Client: What can you tell me about this starting design and how it sits? The target is an OmpR/PhoB-type domain-containing protein from Flavobacteriia, possibly just one domain of it.

Target: MPKKEFELLSLLSSKPDKVFKREKIMEKVWGEKVIVGDRTIDVHIRKLREKIGDKYFKTIKGVGYKFIIEE

Starting nanobody: QVQLVESGGGLVQAGGSLRLSCAASGRTDSINFVGWFRQAQGKEREFVATIIWRVGIRYYTNSVKGRFTISRDDATNTVYLQMNSLKPEDTAIYYCAAALLDAVRDADSPKVYTYWGQGTQVTVSS

Folding the sequences together gives this model.
Amino acid sequence: MPKKEFELLSLLSSKPDKVFKREKIMEKVWGEKVIVGDRTIDVHIRKLREKIGDKYFKTIKGVGYKFIIEE
Amino acid sequence: QVQLVESGGGLVQAGGSLRLSCAASGRTDSINFVGWFRQAQGKEREFVATIIWRVGIRYYTNSVKGRFTISRDDATNTVYLQMNSLKPEDTAIYYCAAALLDAVRDADSPKVYTYWGQGTQVTVSS
Repeated sequence: MPKKEFELLSLLSSKPDKVFKREKIMEKVWGEKVIVGDRTIDVHIRKLREKIGDKYFKTIKGVGYKFIIEE
Repeated sequence: QVQLVESGGGLVQAGGSLRLSCAASGRTDSINFVGWFRQAQGKEREFVATIIWRVGIRYYTNSVKGRFTISRDDATNTVYLQMNSLKPEDTAIYYCAAALLDAVRDADSPKVYTYWGQGTQVTVSS
């Protein structure tokens, strides 16, 4: 797994059910001074869905993403 | 507080295997990931592998990929490092370390790990 995919998963899974805003995700995973487009996060989420399962990641439209622990 | 205790080190011939254990106790609900680092004499501590505590997803340095496997036993709060096809260059003190929930980036940097075990010696003879 690429390092940035691992780090994105590390962030989202650290607080299940918390909605992380796109700007917070960029800051925490890529850093304060990195300028990346919104598509960068979406591509990494798509890769994570392919690798560990779609059910763990919910898109909060216009806001960001959260990690879901299934019961 | 999180306490980490390593075990399983020893002397082994090249090509052999060892399994290291890292038993975690205390506030284990505060852990984001647990990793293994190693330090050969005269060198800096280097990253080996890490695992996300909650989901069991693993990340490895290139030099051990395919030979080493990190895993976690949920029932015992123990992280393992299975080391196969050992080489003399794997000789080092191996450290288990825990990073807390606010640690997200740089899982391969010792700076983001808050709690450390005392280390276990692995010696691989030729």

Consultant: Every structure and effect I describe is predicted, and none comes from a binding measurement. Numbering runs sequentially along each chain, without an antibody scheme.

The nanobody sits on a largely helical surface. In CDR2, its Thr50, Ile52, Val55, Ile57 and Tyr59 gather around the target's Phe6 and Leu9, while Arg54 hydrogen-bonds to the backbone of target Ser13. In CDR1, Asn32 hydrogen-bonds to target Ser10.

In CDR3, Leu101, Val104 and Ala107 touch the target's Ser14, Leu11 and Phe6, respectively. The binder's Arg105 reaches the target stretch from Lys28 to Trp30, and its Asp106 and Asp108 form salt bridges with target Lys3. Each step mutates the binder and is compared with the parent, the best design so far.

Client: What happens when Ala107 goes to Ser?

Consultant: The design ranks far worse. The alanine's methyl group rests against target Phe6, whereas the serine variant has no reliable binding pose, so its contacts can't be described. A plausible inference is that a hydroxyl is costly in this nonpolar spot, where it would give up water without finding a good partner. The parent keeps Ala107.

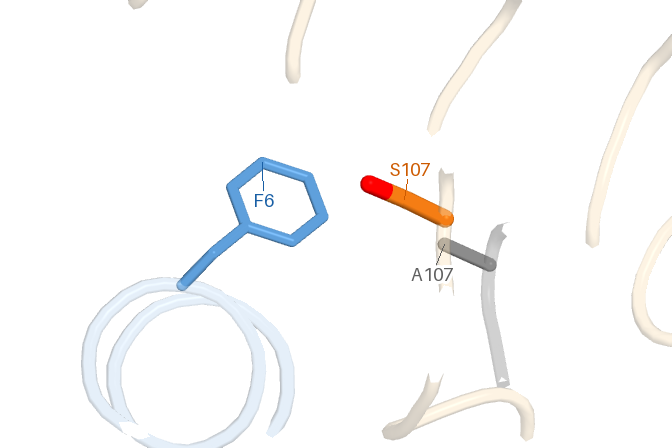
Ala107 to Ser beside target Phe6, with the old side chain gray, the new one orange and target residues blue. The close-ups each come from a single predicted structure, whose polar contacts are dashed; a bond that most other predictions lack is treated as absent in the text.

Client: How about Thr114 to Ser?

Consultant: That is predicted to be neutral, so the parent stands. Neither residue at this CDR3 position makes lasting contact with the target, which probably explains why the methyl group is dispensable. Elsewhere, binder Arg105 loses its packing against target Trp30 at no evident cost.

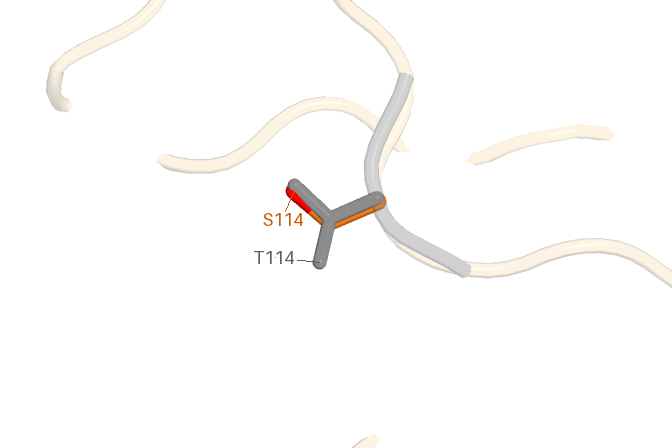
Thr114 to Ser, with no target residue near enough to draw.

Client: And Ile57 to Met?

Consultant: Computed binding is essentially unchanged. Both side chains lie against Met1, Leu9 and Ile52 of the target. This nonpolar patch seems to accept a flexible, unbranched chain as readily as a branched one. With nothing gained, Ile57 stays.

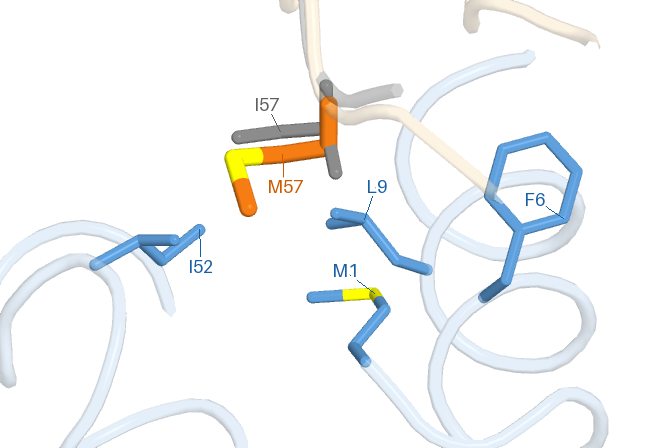
Ile57 to Met among the target's Met1, Phe6, Leu9 and Ile52.

Client: What does changing the binder's Ile52 to Val do?

Consultant: It makes a much poorer predicted binder and is dropped. The isoleucine sits centrally, touching target Phe6, Leu9 and Ser10, and with valine the complex can no longer be placed with confidence. Valine is just as nonpolar in character but one carbon shorter, so I infer that reach and a close fit matter here.

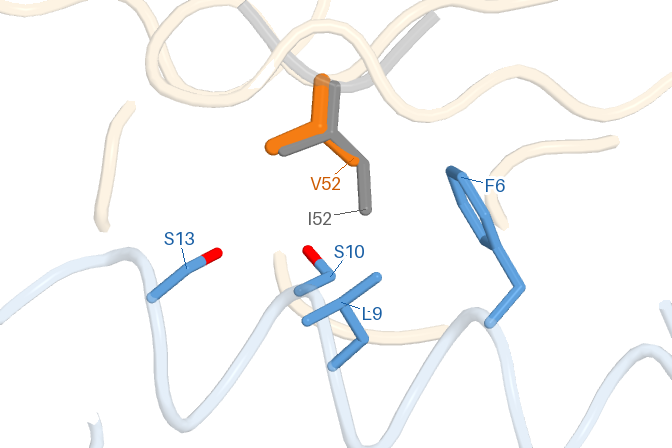
Binder Ile52 to Val, facing target Phe6, Leu9, Ser10 and Ser13.

Client: What about Arg58 to His?

Consultant: It ranks about level with the parent and isn't adopted. Arginine and histidine at this CDR2 position both only graze target Phe6. The arginine's length and positive charge therefore seem to contribute little to the interface.

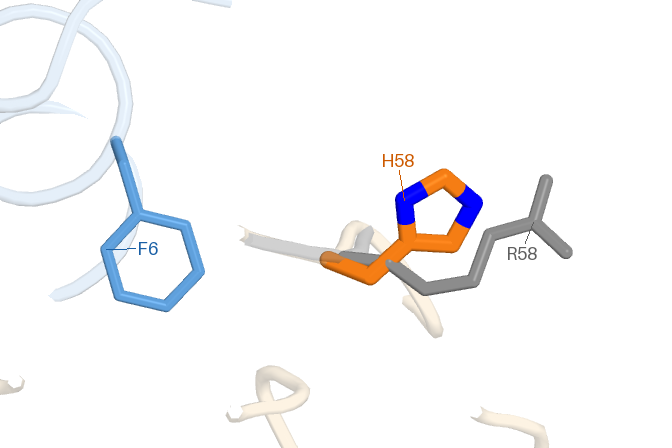
Arg58 to His near target Phe6.

Client: And Arg58 to Pro?

Consultant: Computed binding goes up sharply, and this becomes the parent. Proline also just brushes target Phe6, although binder Phe33 gains contact with target Ser10. Those contacts hardly account for so large an effect. Since histidine does not help, removing arginine is unlikely to be the reason. Proline's ring restricts the backbone and may hold CDR2 in a shape that suits the target.

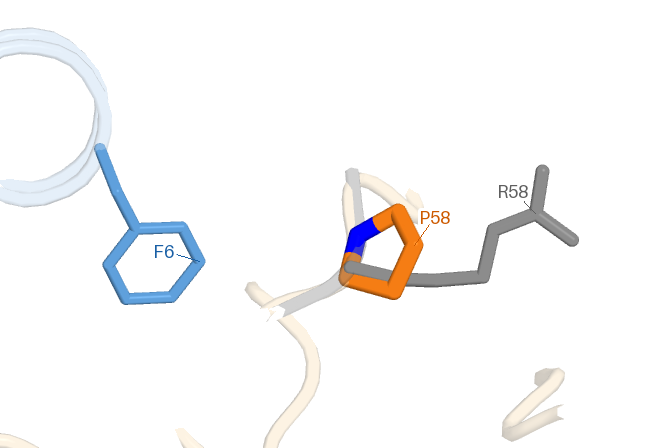
Arg58 to Pro, shown with target Phe6.

Client: With Pro58 in place, how does Val55 to Ile fare?

Consultant: The mutation is predicted to be neutral. Valine touches target Leu9 and Phe67, and isoleucine keeps both while extending to Ser13. Meanwhile, binder Arg54 gives up its packing on that same serine, so the extra carbon may simply trade one contact for another. Val55 remains.

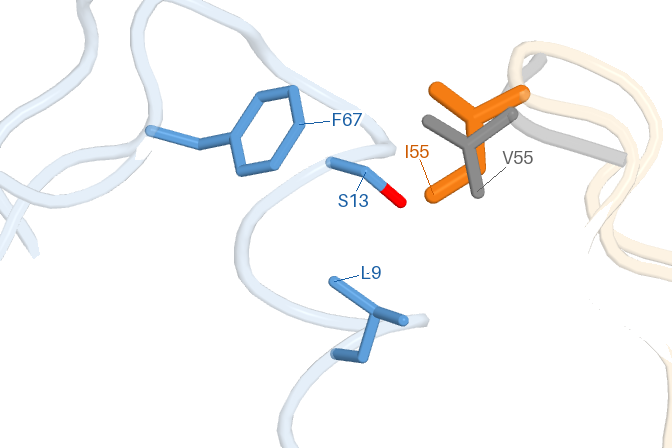
Val55 to Ile beside target Leu9, Ser13 and Phe67.

Client: What comes of Pro58 to Asn?

Consultant: The design ranks worse, so proline is retained. Asparagine makes the same glancing contact with target Phe6, which leaves the drop unexplained by contacts. Like arginine and histidine, it allows the backbone more freedom than proline does, consistent with the idea that this position acts through loop shape.

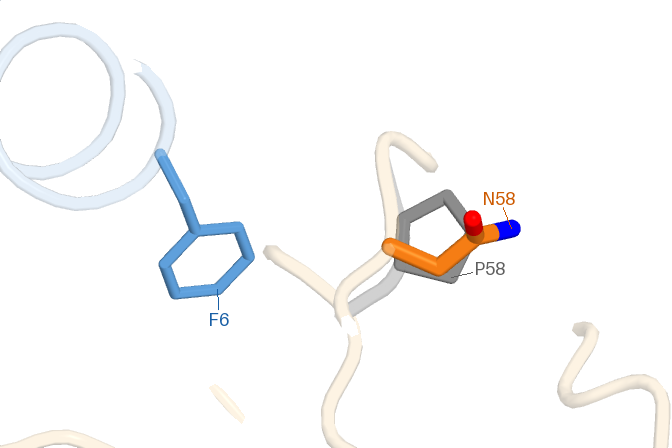
Pro58 to Asn next to target Phe6.

Client: Suppose Tyr59 becomes Gly?

Consultant: Predicted binding holds roughly steady. The tyrosine lies against target Lys3 and Phe6, while glycine scarcely reaches Phe6. The binder's Asp108 loses its salt bridge to target Lys3, and its Arg105 loses contacts with target Lys28 and Trp30 and comes near the like-charged Lys4. However, binder Ile57 now packs against Phe6, which may partly compensate. The ring appears dispensable, though the parent keeps it.

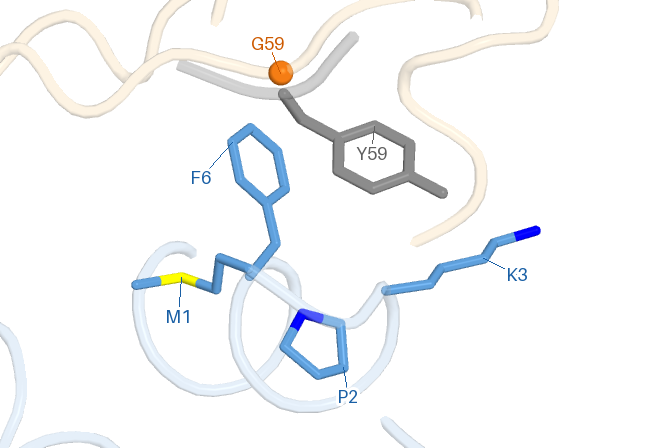
Tyr59 to Gly, with target Met1, Pro2, Lys3 and Phe6.

Client: What is the effect of Phe33 to Arg?

Consultant: It gives a better predicted binder, and Arg33 joins Pro58 in the parent. Phenylalanine at this CDR1 position touches target Phe6 and Ser10, while arginine keeps only Phe6. Around it, binder Asn32 gains a hydrogen bond to the Ser10 backbone, and binder Val104 gains packing on target Glu7 and Ser10.

Binder Asp106 loses its salt bridge to target Lys3 but also escapes an unfavorable approach to Glu7, and binder Arg105 stops packing on target Lys28. Arginine forms no salt bridge itself, so the benefit may come from neighbors settling differently against the helix.

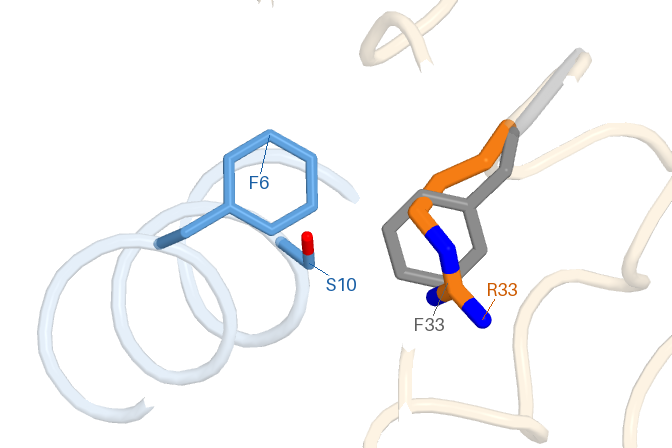
Phe33 to Arg alongside target Phe6 and Ser10.

Client: On that parent, what about Tyr59 to Asp?

Consultant: This is predicted to be deleterious, and Tyr59 stays. Aspartate still touches target Phe6 but loses Lys3, making no salt bridge despite the opposite charge. CDR3 contacts shift too: Asp106 regains target Lys3, Val104 leaves target Ser10, and Arg105 exchanges target Glu27 and Trp30 for Glu7 and Lys28. Glycine is tolerated on the earlier parent, so I suspect the cost lies in placing a charge against Phe6 more than in losing the ring.

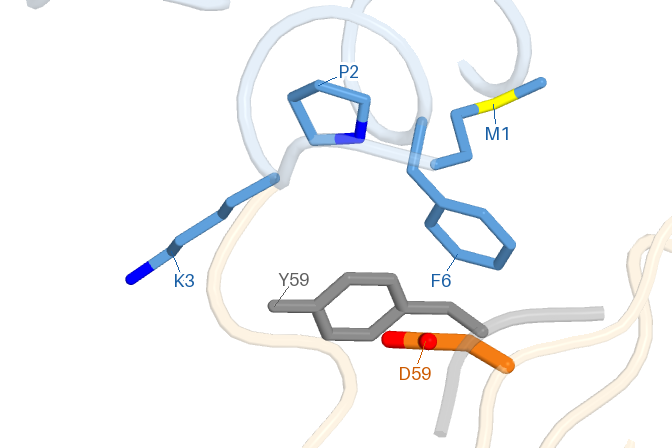
Tyr59 to Asp near the target's Met1, Pro2, Lys3 and Phe6.

Client: How does Asp102 to Ile turn out?

Consultant: Computed binding goes down, and the mutation is set aside. Neither side chain holds a steady contact with the target, yet binder Val55 loses target Leu9 and binder Val104 loses target Ser10. The effect looks indirect. Aspartate may support the shape of CDR3, or suit a solvent-facing spot better, but the contacts don't establish either.

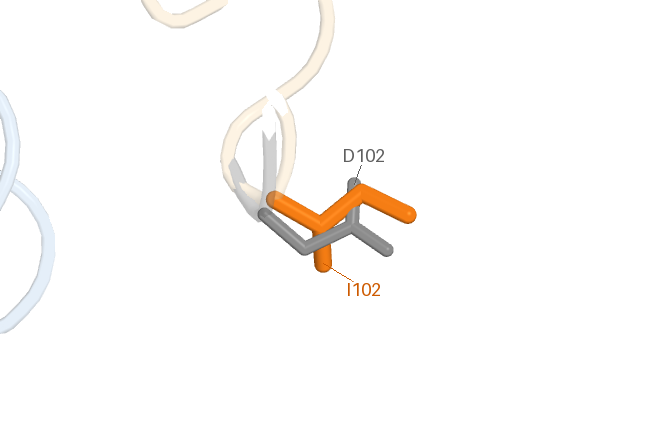
Asp102 to Ile, with no target residue close enough to appear.

Client: And Arg105 to Lys?

Consultant: The ranking hardly moves, so the parent is unchanged. Arginine hydrogen-bonds to the backbone of target Glu27 and lies along Val29, Trp30 and Gly31. Lysine keeps that packing without the hydrogen bond, which suggests the bond adds little.

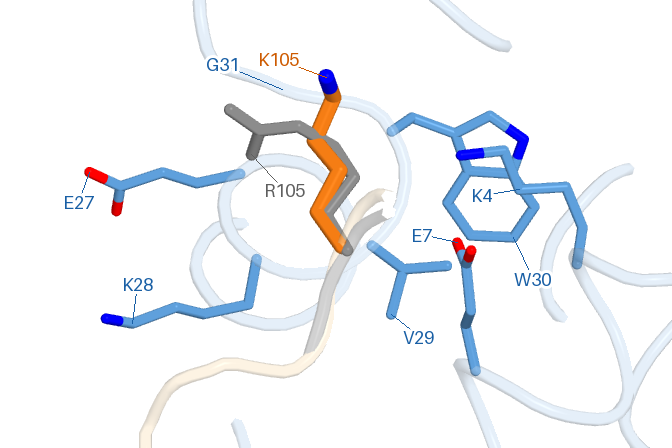
Arg105 to Lys, with target Lys4, Glu7 and the stretch from Glu27 to Gly31.

Client: What if Tyr59 goes to Phe?

Consultant: The predicted effect is neutral. Phenylalanine covers target Lys3 and Phe6 just as tyrosine does, so the hydroxyl seems unnecessary. Of the replacements at this position, only the charged one is unfavorable. Tyr59 is carried forward.

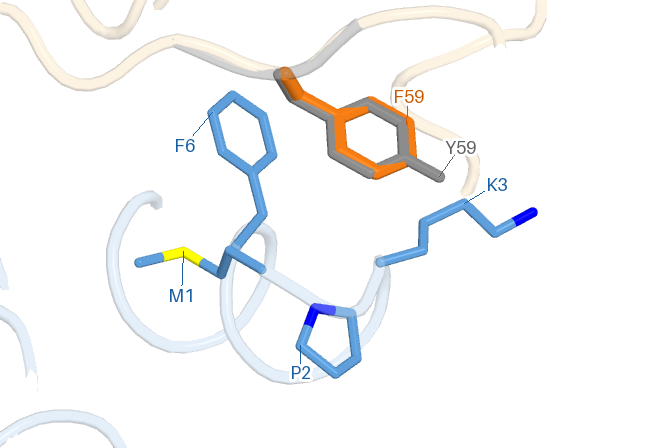
Tyr59 to Phe beside target Met1, Pro2, Lys3 and Phe6.

Client: How does Leu101 to Gln compare?

Consultant: It is neither a better nor a poorer predicted binder, and leucine stays. Both residues touch target Ser14, while binder Val104 trades target Glu7 for Lys28. Serine is small and polar, so there is probably little reason for its neighbor to be hydrophobic.

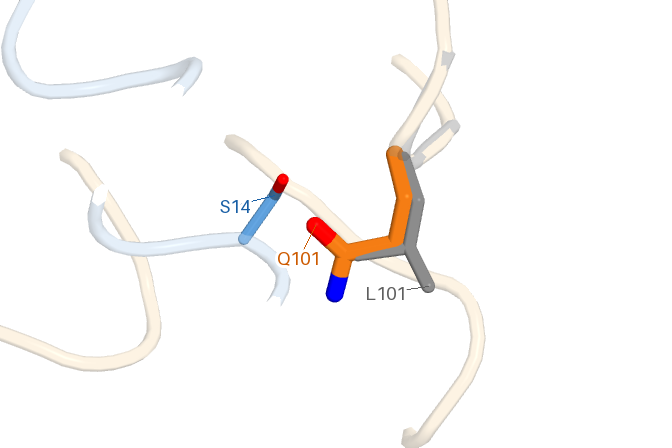
Leu101 to Gln next to target Ser14.

Client: What about Arg105 to Tyr?

Consultant: It ranks about the same and isn't taken up. Tyrosine keeps target Trp30 and Gly31, loses Val29 and the Glu27 hydrogen bond, and bonds through its own backbone to that of target Lys28. Binder Asp106 recovers its salt bridge with target Lys3, along with its unfavorable closeness to Glu7. With both lysine and tyrosine tolerated, packing along this stretch seems possible without any particular charge.

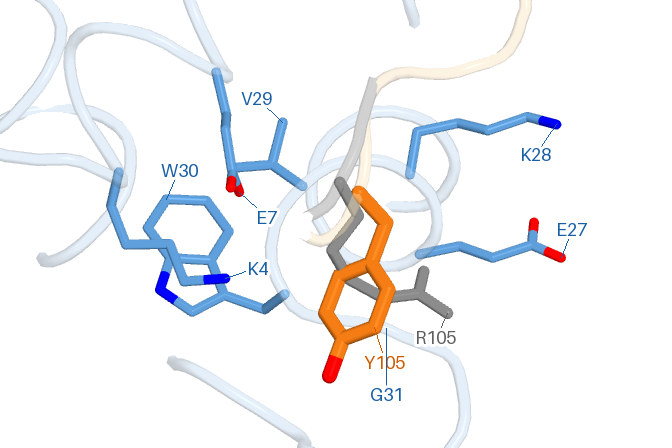
Arg105 to Tyr, shown with target Lys4, Glu7 and Glu27 through Gly31.

Client: And Ala107 to Ile?

Consultant: Computed binding stays level, so alanine is kept. In this parent, alanine touches target Phe6 and Glu7, and its backbone hydrogen-bonds to Glu7. Isoleucine loses that bond but keeps the packing and adds target Lys3, while binder Ile57 gains Phe6. Set beside the serine result on the starting design, this suggests that polarity matters more here than size.

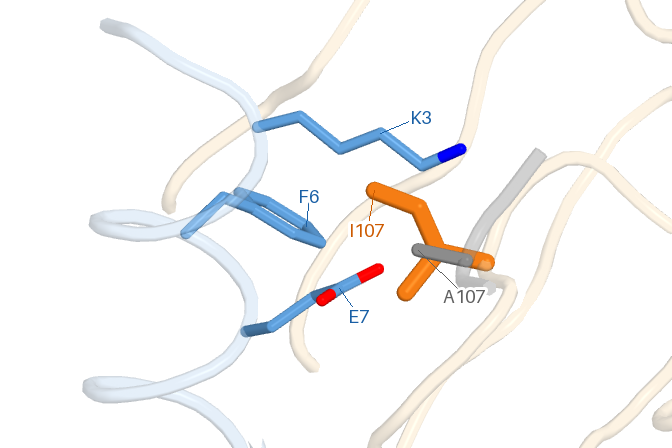
Ala107 to Ile among target Lys3, Phe6 and Glu7.

Client: Which design comes out best overall?

Consultant: The one carrying Arg58 to Pro and Phe33 to Arg. It ranks far better than the start, and its interface is predicted with confidence.

Its sequence is: QVQLVESGGGLVQAGGSLRLSCAASGRTDSINRVGWFRQAQGKEREFVATIIWRVGIPYYTNSVKGRFTISRDDATNTVYLQMNSLKPEDTAIYYCAAALLDAVRDADSPKVYTYWGQGTQVTVSS

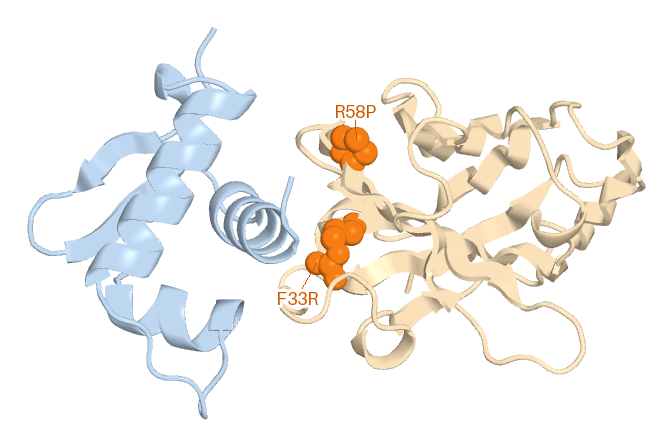
The whole final complex, with the target pale blue, the binder pale orange and the side chains that differ from the start as orange spheres.

Client: So what does this target want from a binder?

Consultant: The predictions favor close, mostly nonpolar packing around the target's Phe6 and Leu9. On the binder, that means isoleucine at 52, alanine or isoleucine at 107, and hydrophobic chains at 55 and 57, where there is some freedom of shape. They also favor proline at 58 and arginine at 33, both apparently acting through their surroundings.

Around that core, the binder's Asn32 and Arg54 hydrogen-bond to the target backbone and its Asp108 pairs with target Lys3, though no step mutates them. Binder positions 101, 105 and 114 accept the substitutions tried, and 59 accepts either an aromatic ring or glycine.

The changes to avoid, on these predictions, are shortening the binder's Ile52, putting serine at 107 or aspartate at 59, giving up Pro58, and replacing Asp102 with isoleucine, even though that residue has no steady contact with the target.